Mutating a nanobody against a VapC family toxin

The target is a VapC family toxin from a type II toxin-antitoxin system of Corynebacterium. The site combines strand and helix surfaces with neighboring loops, offering exposed backbone, hydrophobic side chains and several charges.

Target sequence: MNSSGAVYVDTSALIPLAVSEVHSAWAKQVLDDKDLVSSVIGKVELARVPKRTEEFGAQILGLAAKLSLVGLNSEVVEFAGAIPGFLKALDAIHLGTWLLLRSREFHCDFVTADRQLARAATTVGATVIHPFGSEL

Starting nanobody: DVQLQASGGGSVQAGGSLRLSCVASQNIESFLSIGWYRQVPGSQRERVALIYRGVIVIAGSVEGRFTISRDNAKNSIYLQMNNLKPEDSAVYYCRAILGGDYWGQGTQVTVSS

Predicted structure:
């Protein structure tokens, strides 16, 4: 059963909330009023975003604080390793975390602004929210 | 139907630790979810940590400092709170979902600078 108002989000969907860029309007629209679930690896990704100002650094910390985080454990590693095709390790961990949630009947859409990750998530049966329209 | 008894709150200085306990009146393995919420006066209750069908989910604001655990034999869950900050001051509630939505009474946590 879906958790009402919850979505799984990778870091590519989160960054547009902190900085103005081409996907910012999309991210605001699709993530507004949602419970944002992600992997703890997303905190590492956010921490490694270059912080050009103290204000931007504070925005990134605030964004990380708003997430509901799932830990990286052996189950996530097994799911991530079993995903067909090529994915970067961090993307595989995101999708593996979503697969763990689905295996436990936590049903949520997968939100990403990364085209390759969107394709992989579709292949494993996720309903994917992405900004690419029919050109995925 | 489900009764939840929370305990372990208190006053500590920033950087300190506390451990909260919540005892359920029945087997917690059957719960869809069980965990901790907190509320500051004038605000909505916010999720802190929960176990959903065995998956641990932690709020980003406390990740790395708070740990949720359970002891099925004692029908209990715990919240270990380390490196406490003044913004962690709140009433902490345990909550369980098993067909219905059940809340325990709160336990106050006060962190002074």
């Amino acid at each position: 059963m879906n958790s009402s108002g919850a979505v799984y989000v990778d870091t590519s969907a989160l960054i547009p909330l902190a900085v103005s860029e081409v996907h910012s309007a999309w991210a605001k629209q699709v993530l507004d009023d949602k419970d944002l679930v992600s992997s703890v690896i997303g905190k590492v990704e956010l921490a490694r975003v270059p912080k050009r100002t103290e204000e931007f650094g504070a925005q990134i910390l605030g964004l990380a604080a708003k997430l509901s985080l799932v830990g990286l454990n052996s189950e996530v590693v097994e799911f991530a390793g079993a995903i067909p095709g090529f994915l970067k390790a961090l993307d595989a961990i995101h999708l593996g975390t979503w697969l763990l949630l689905r295996s436990r009947e936590f049903h949520c859409d997968f939100v990403t602004a990364d085209r390759q990750l969107a394709r992989a998530a579709t292949t494993v049966g996720a309903t994917v929210i992405h900004p690419f329209g029919s050109e995925l | 139907d489900v009764q939840l008894q929370a305990s372990g709150g208190g006053s500590v200085q920033a950087g300190g630790s506390l451990r909260l306990s919540c005892v359920a009146s029945q087997n917690i393995e059957s719960f869809l979810s069980i965990g901790w919420y907190r509320q500051v006066p004038g605000s909505q209750r916010e999720r802190v940590a929960l176990i959903y069908r065995g998956v641990i989910v932690i709020a980003g604001s406390v990740e790395g400092r708070f740990t949720i655990s359970r002891d099925n034999a004692k029908n209990s869950i715990y919240l270990q709170m380390n490196n406490l900050k003044p913004e962690d001051s709140a009433v902490y509630y345990c909550r369980a979902i098993l067909g219905g939505d059940y809340w325990g009474q709160g336990t106050q946590v006060t962190v002074s600078s």

Numbering runs sequentially along each chain, with no antibody scheme. Every structure and outcome here is a computational prediction, and none comes from an experiment.

The nanobody binds in the model through CDR2 and nearby framework. Its I58, G60 and S61 hydrogen bond backbone to backbone with target L69, L67 and A65, while its R47 and E63 form salt bridges with target D35 and K43. Each mutant is compared with the template, the best design so far.

The double mutant Y52H with R53L, in CDR2, ranks far worse. In the template, both original residues pack on target E105, Y52 also hydrogen bonds to its backbone, and R53 forms a salt bridge with it. The mutant has no reliable pose. Leucine cannot make that salt bridge, but the two mutations share the blame.

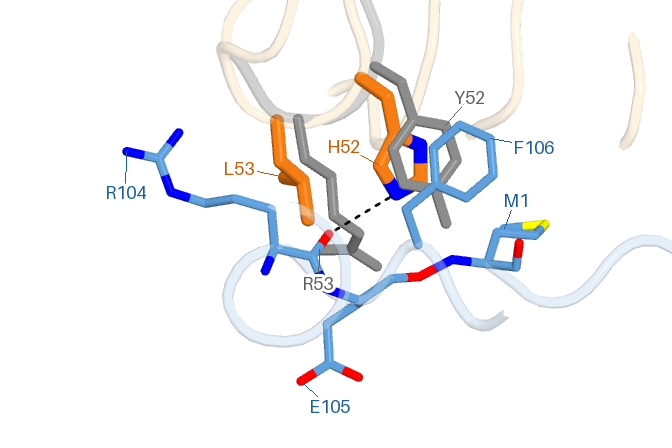
Y52H and R53L near target R104, E105 and F106, with old side chains gray, new ones orange and target residues blue. Only one of the repeated predictions is pictured each time, with dashes for its possible hydrogen bonds; the description keeps to bonds found in a majority of the models.

Combining V55S with I56L, also in CDR2, ranks far worse too. V55 packs against target L100 and R104, while I56 only grazes L69, V70 and G71. The mutant cannot be placed with confidence. A small polar serine may suit that greasy spot poorly, though I56L could contribute.

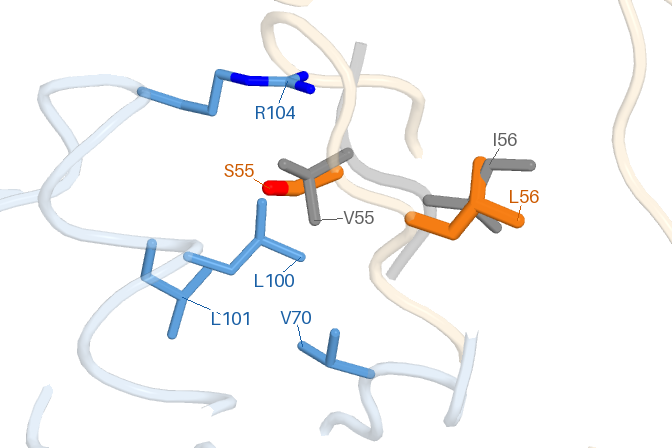
V55S and I56L, laid onto the template's pose, near target V70, L100, L101 and R104.

With L50F and V55I in CDR2, the design ranks better, and both mutations enter the template. I55 keeps valine's contacts with target L100 and R104 and adds V70 and L101. F50 brushes target M1, where leucine had no steady contact. Fuller hydrophobic packing at 55 is a plausible cause, but neither mutation is tested alone.

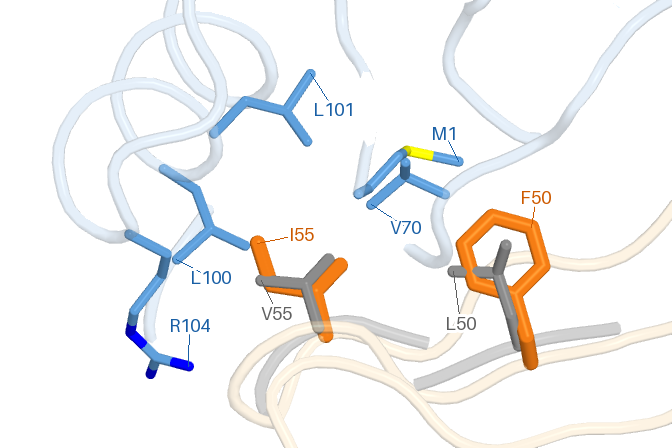
V55I and L50F with target M1, V70, L100, L101 and R104.

R53Y ranks far worse. The template's arginine packs on target R104 and E105, hydrogen bonds to R104 through its backbone, and pairs with the charge of E105. With tyrosine, no dependable pose emerges, which suggests that a ring cannot replace the positive charge.

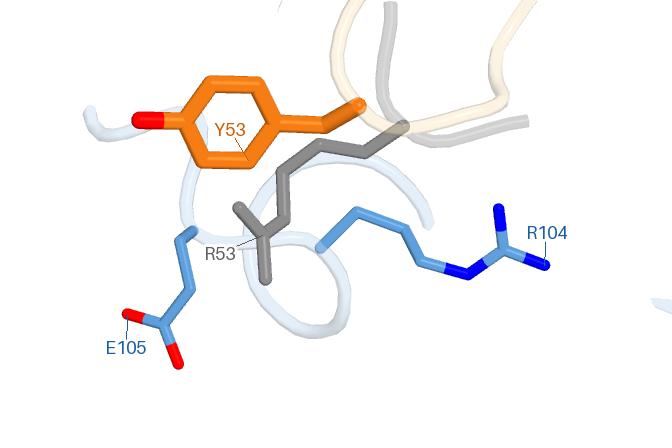
R53Y beside target R104 and E105.

Y52W ranks about the same, so tyrosine stays. Y52 packs on target M1 and F106 and hydrogen bonds to the backbone of E105. Tryptophan packs on N2, E105 and F106 and bonds to the backbone of R104 instead. Either large aromatic seems able to cover this loop.

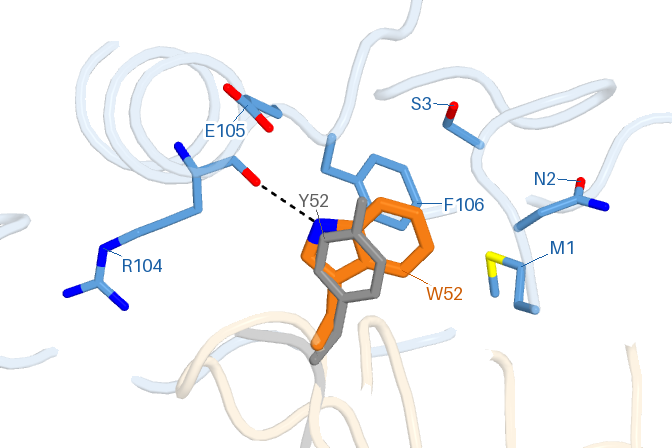
Y52W with target M1, N2, R104, E105 and F106.

The CDR2 mutation V57K ranks far worse. Valine rests on target S68, and the lysine mutant yields no trustworthy pose. A charge is probably costly this close to target V70 and L101, and lysine also favors a strand less than valine does.

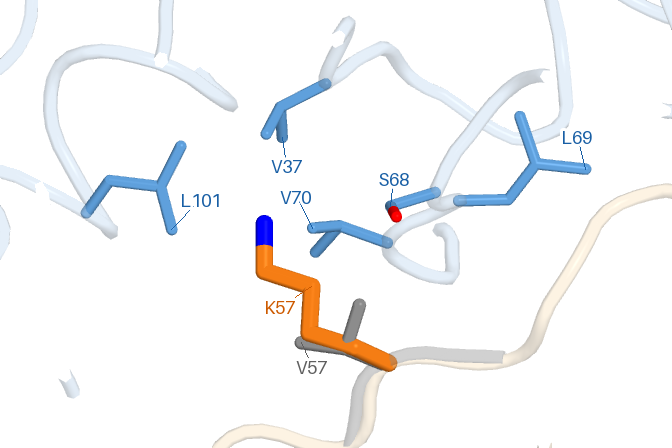
V57K, laid onto the template's pose, near target V37, S68, V70 and L101.

V57I ranks better and joins the template. Isoleucine holds the contact with target S68 and extends to F106, while the nanobody's R47 gains packing on target M1. The extra carbon likely fills spare room while preserving valine's strand-friendly branching.

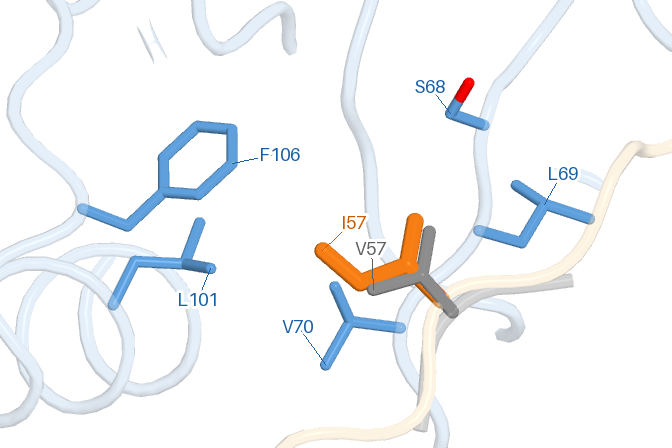
V57I with target S68, V70, L101 and F106.

Pairing L32K in CDR1 with I97D in CDR3 gives a design that ranks better, and both are carried forward. Neither position touches the target steadily, before or after, so the contacts do not explain the gain.

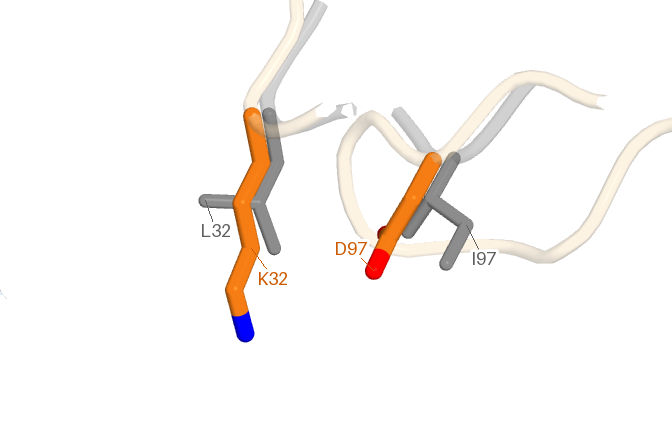
L32K and I97D, with no target residue close enough to draw.

Y52R ranks worse. Arginine keeps the hydrogen bond to the backbone of target E105 and the contact with F106, but loses tyrosine's packing on E105. The hydrogen bond alone is apparently not enough, and the broad ring may matter.

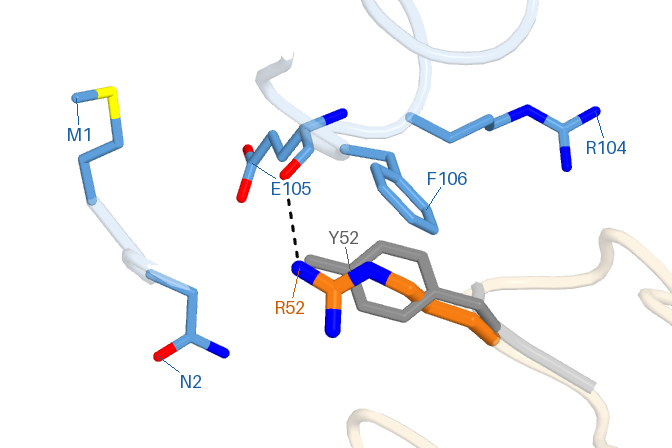
Y52R near target M1, R104, E105 and F106.

The CDR2 pair Y52D and G54A also ranks worse. D52 still packs on target F106 but gives up E105, bonding to the backbone of M1 instead. A54 makes a backbone hydrogen bond to target R104, which glycine only skimmed. The nanobody's R53 gains contacts with F106 and the E105 backbone but loses its salt bridge, which may be part of the cost.

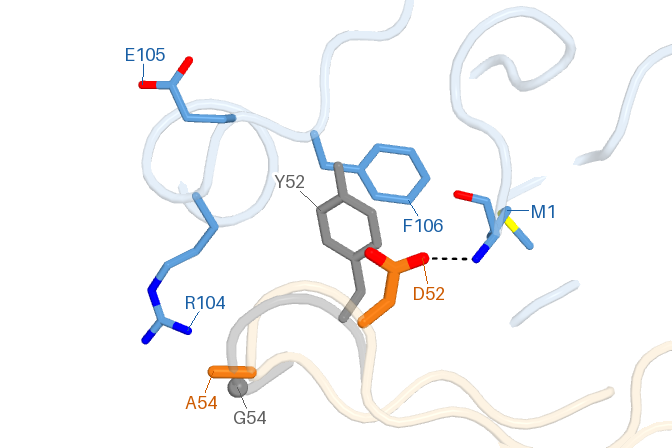
Y52D and G54A with target M1, R104, E105 and F106.

I57L together with I58M, in CDR2, ranks about the same and is not kept. L57 stays on target S68 and trades F106 for V37 and V70. M58 retains the backbone hydrogen bond to target L69, as expected of a bond that uses no side chain, and the nanobody's G60 adds one to target A65.

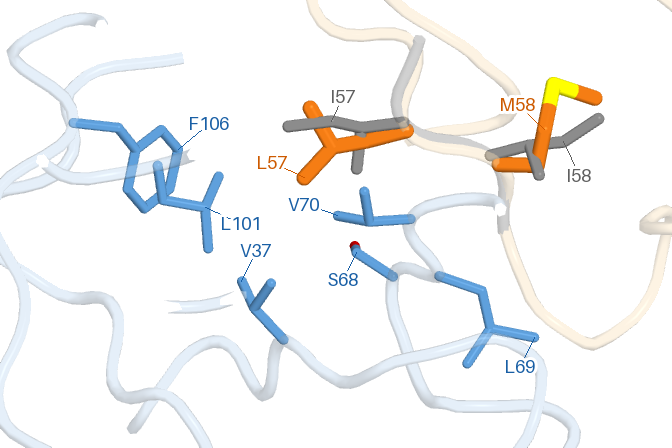
I57L and I58M with target V37, S68, L69, V70 and F106.

I56F leaves the ranking about where it was, and the template is unchanged. Like isoleucine, phenylalanine makes only glancing contact with target L69, V70 and G71, so its ring seems to have little to pack against. The nanobody's I57 loses target F106 at no evident cost.

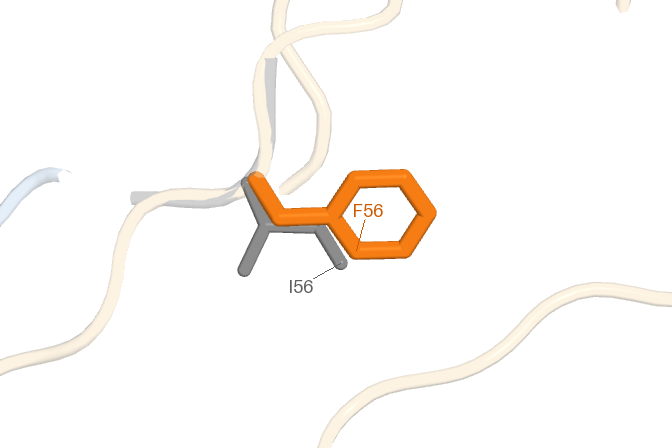
I56F, with no target residue close enough to draw.

A mutant carrying Y52R and R53Y ranks far worse. R52 keeps target F106 but leaves E105 to bond with the backbone of M1, and the nanobody's G60 gains a backbone hydrogen bond to target K43. Y53 preserves arginine's packing and backbone bond, but not its salt bridge with target E105. Since Y52R alone costs less, this again points to the charge at 53.

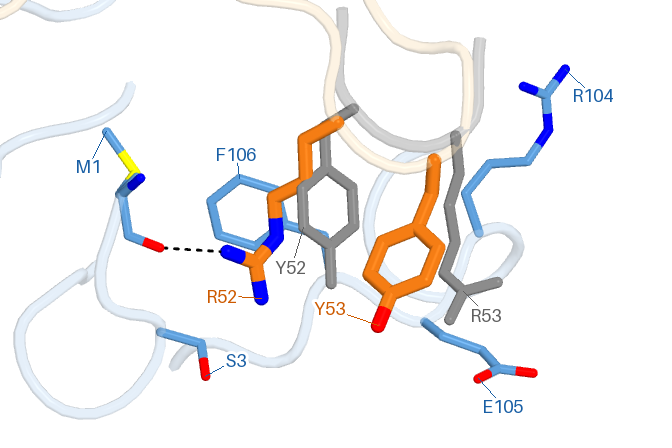
Y52R and R53Y with target M1, R104, E105 and F106.

Y52L with I55L ranks worse. L52 touches target F106 but loses both the packing and the hydrogen bond at E105, and the nanobody's I57 slips off F106. L55 meets the same target residues as isoleucine, so position 52 is the likelier cause, though that is not isolated.

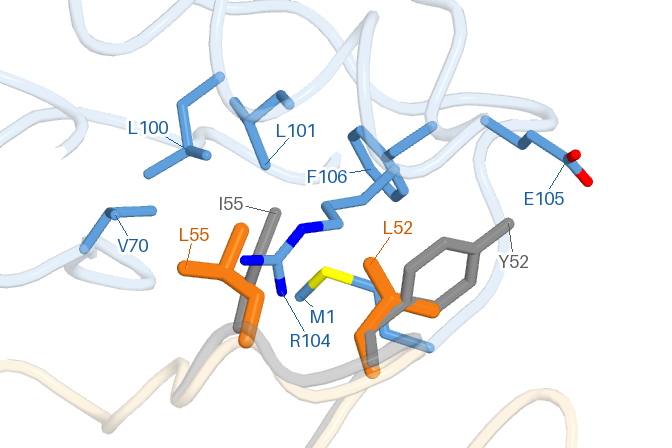
Y52L and I55L with target V70, L100, L101, R104, E105 and F106.

A59L, in CDR2, ranks about level and is left out. Alanine lightly touches target L67, whereas leucine packs on K66. Leaning on a flexible lysine seems to earn little.

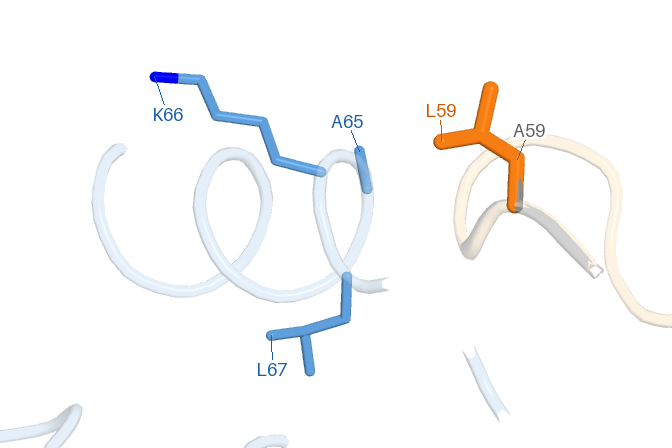
A59L near target A65, K66 and L67.

Together, Y52P and I56L rank far worse. P52 retains only target F106, and L56 stays as peripheral as isoleucine. The nanobody's R53 loses packing on target E105, I55 loses V70, and I57 shifts from F106 to V70. Proline may distort CDR2, but I56L is never tested alone.

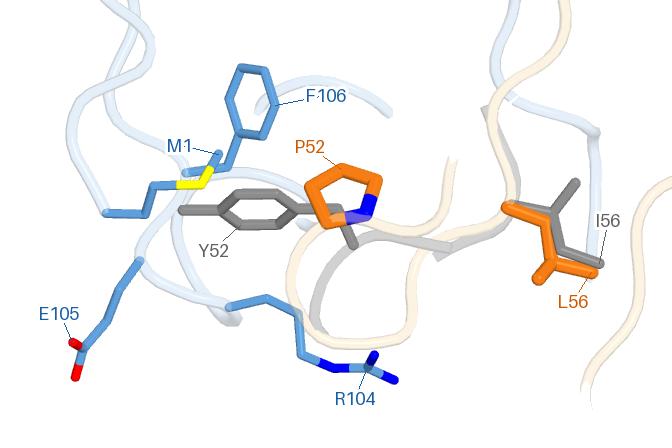
Y52P and I56L near target M1, R104, E105 and F106.

I55Q ranks worse. Glutamine keeps target V70 and L100 but loses L101 and R104, and the nanobody's Y52 stops packing on target E105. A polar amide appears to fit this hydrophobic patch poorly, in line with the earlier serine mutant.

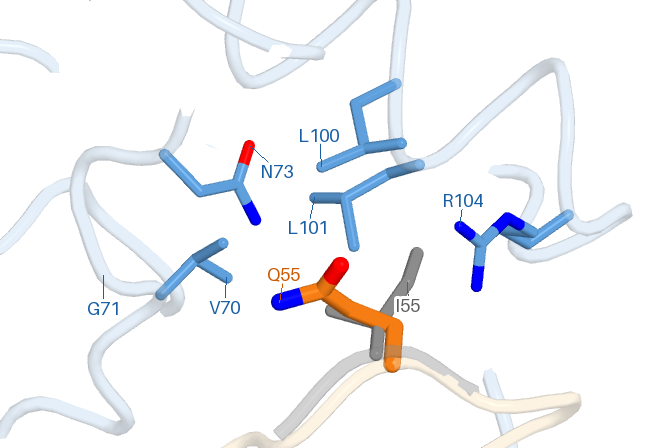
I55Q with target V70, L100, L101 and R104.

The best design overall carries L32K, L50F, V55I, V57I and I97D. It ranks far better than the start, and its predicted interface is confident.

Final sequence: DVQLQASGGGSVQAGGSLRLSCVASQNIESFKSIGWYRQVPGSQRERVAFIYRGIIIIAGSVEGRFTISRDNAKNSIYLQMNNLKPEDSAVYYCRADLGGDYWGQGTQVTVSS

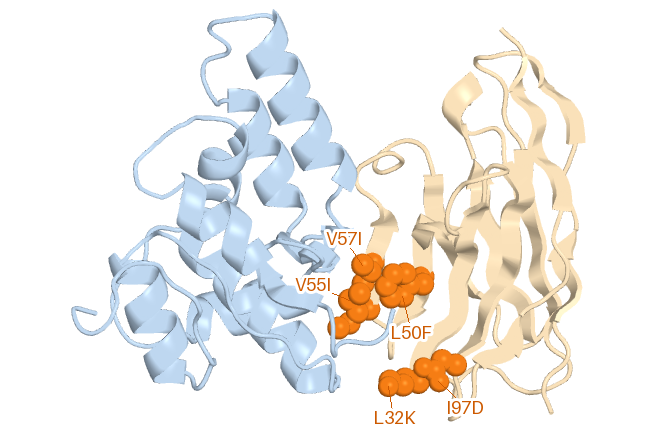
The final complex, with the target pale blue, the nanobody pale orange and side chains that differ from the start as orange spheres.

For this target, the predictions favor a binder whose CDR2 and adjoining framework pair with the backbone at target A65, L67 and L69. The salt bridges from binder R47 and E63 persist in the final design, though neither residue is mutated. Binder position 52 does best with tyrosine or tryptophan against target E105 and F106, and 53 with arginine to pair with E105. Position 55 suits a hydrophobe such as isoleucine against target V70, L100, L101 and R104, and 57 suits isoleucine, or perhaps leucine, over S68. The larger side chains tried at 56 and 59 add nothing evident. The predictions argue against losing the large aromatic at 52 or the positive charge at 53, and against putting a polar side chain at 55 or a lysine at 57.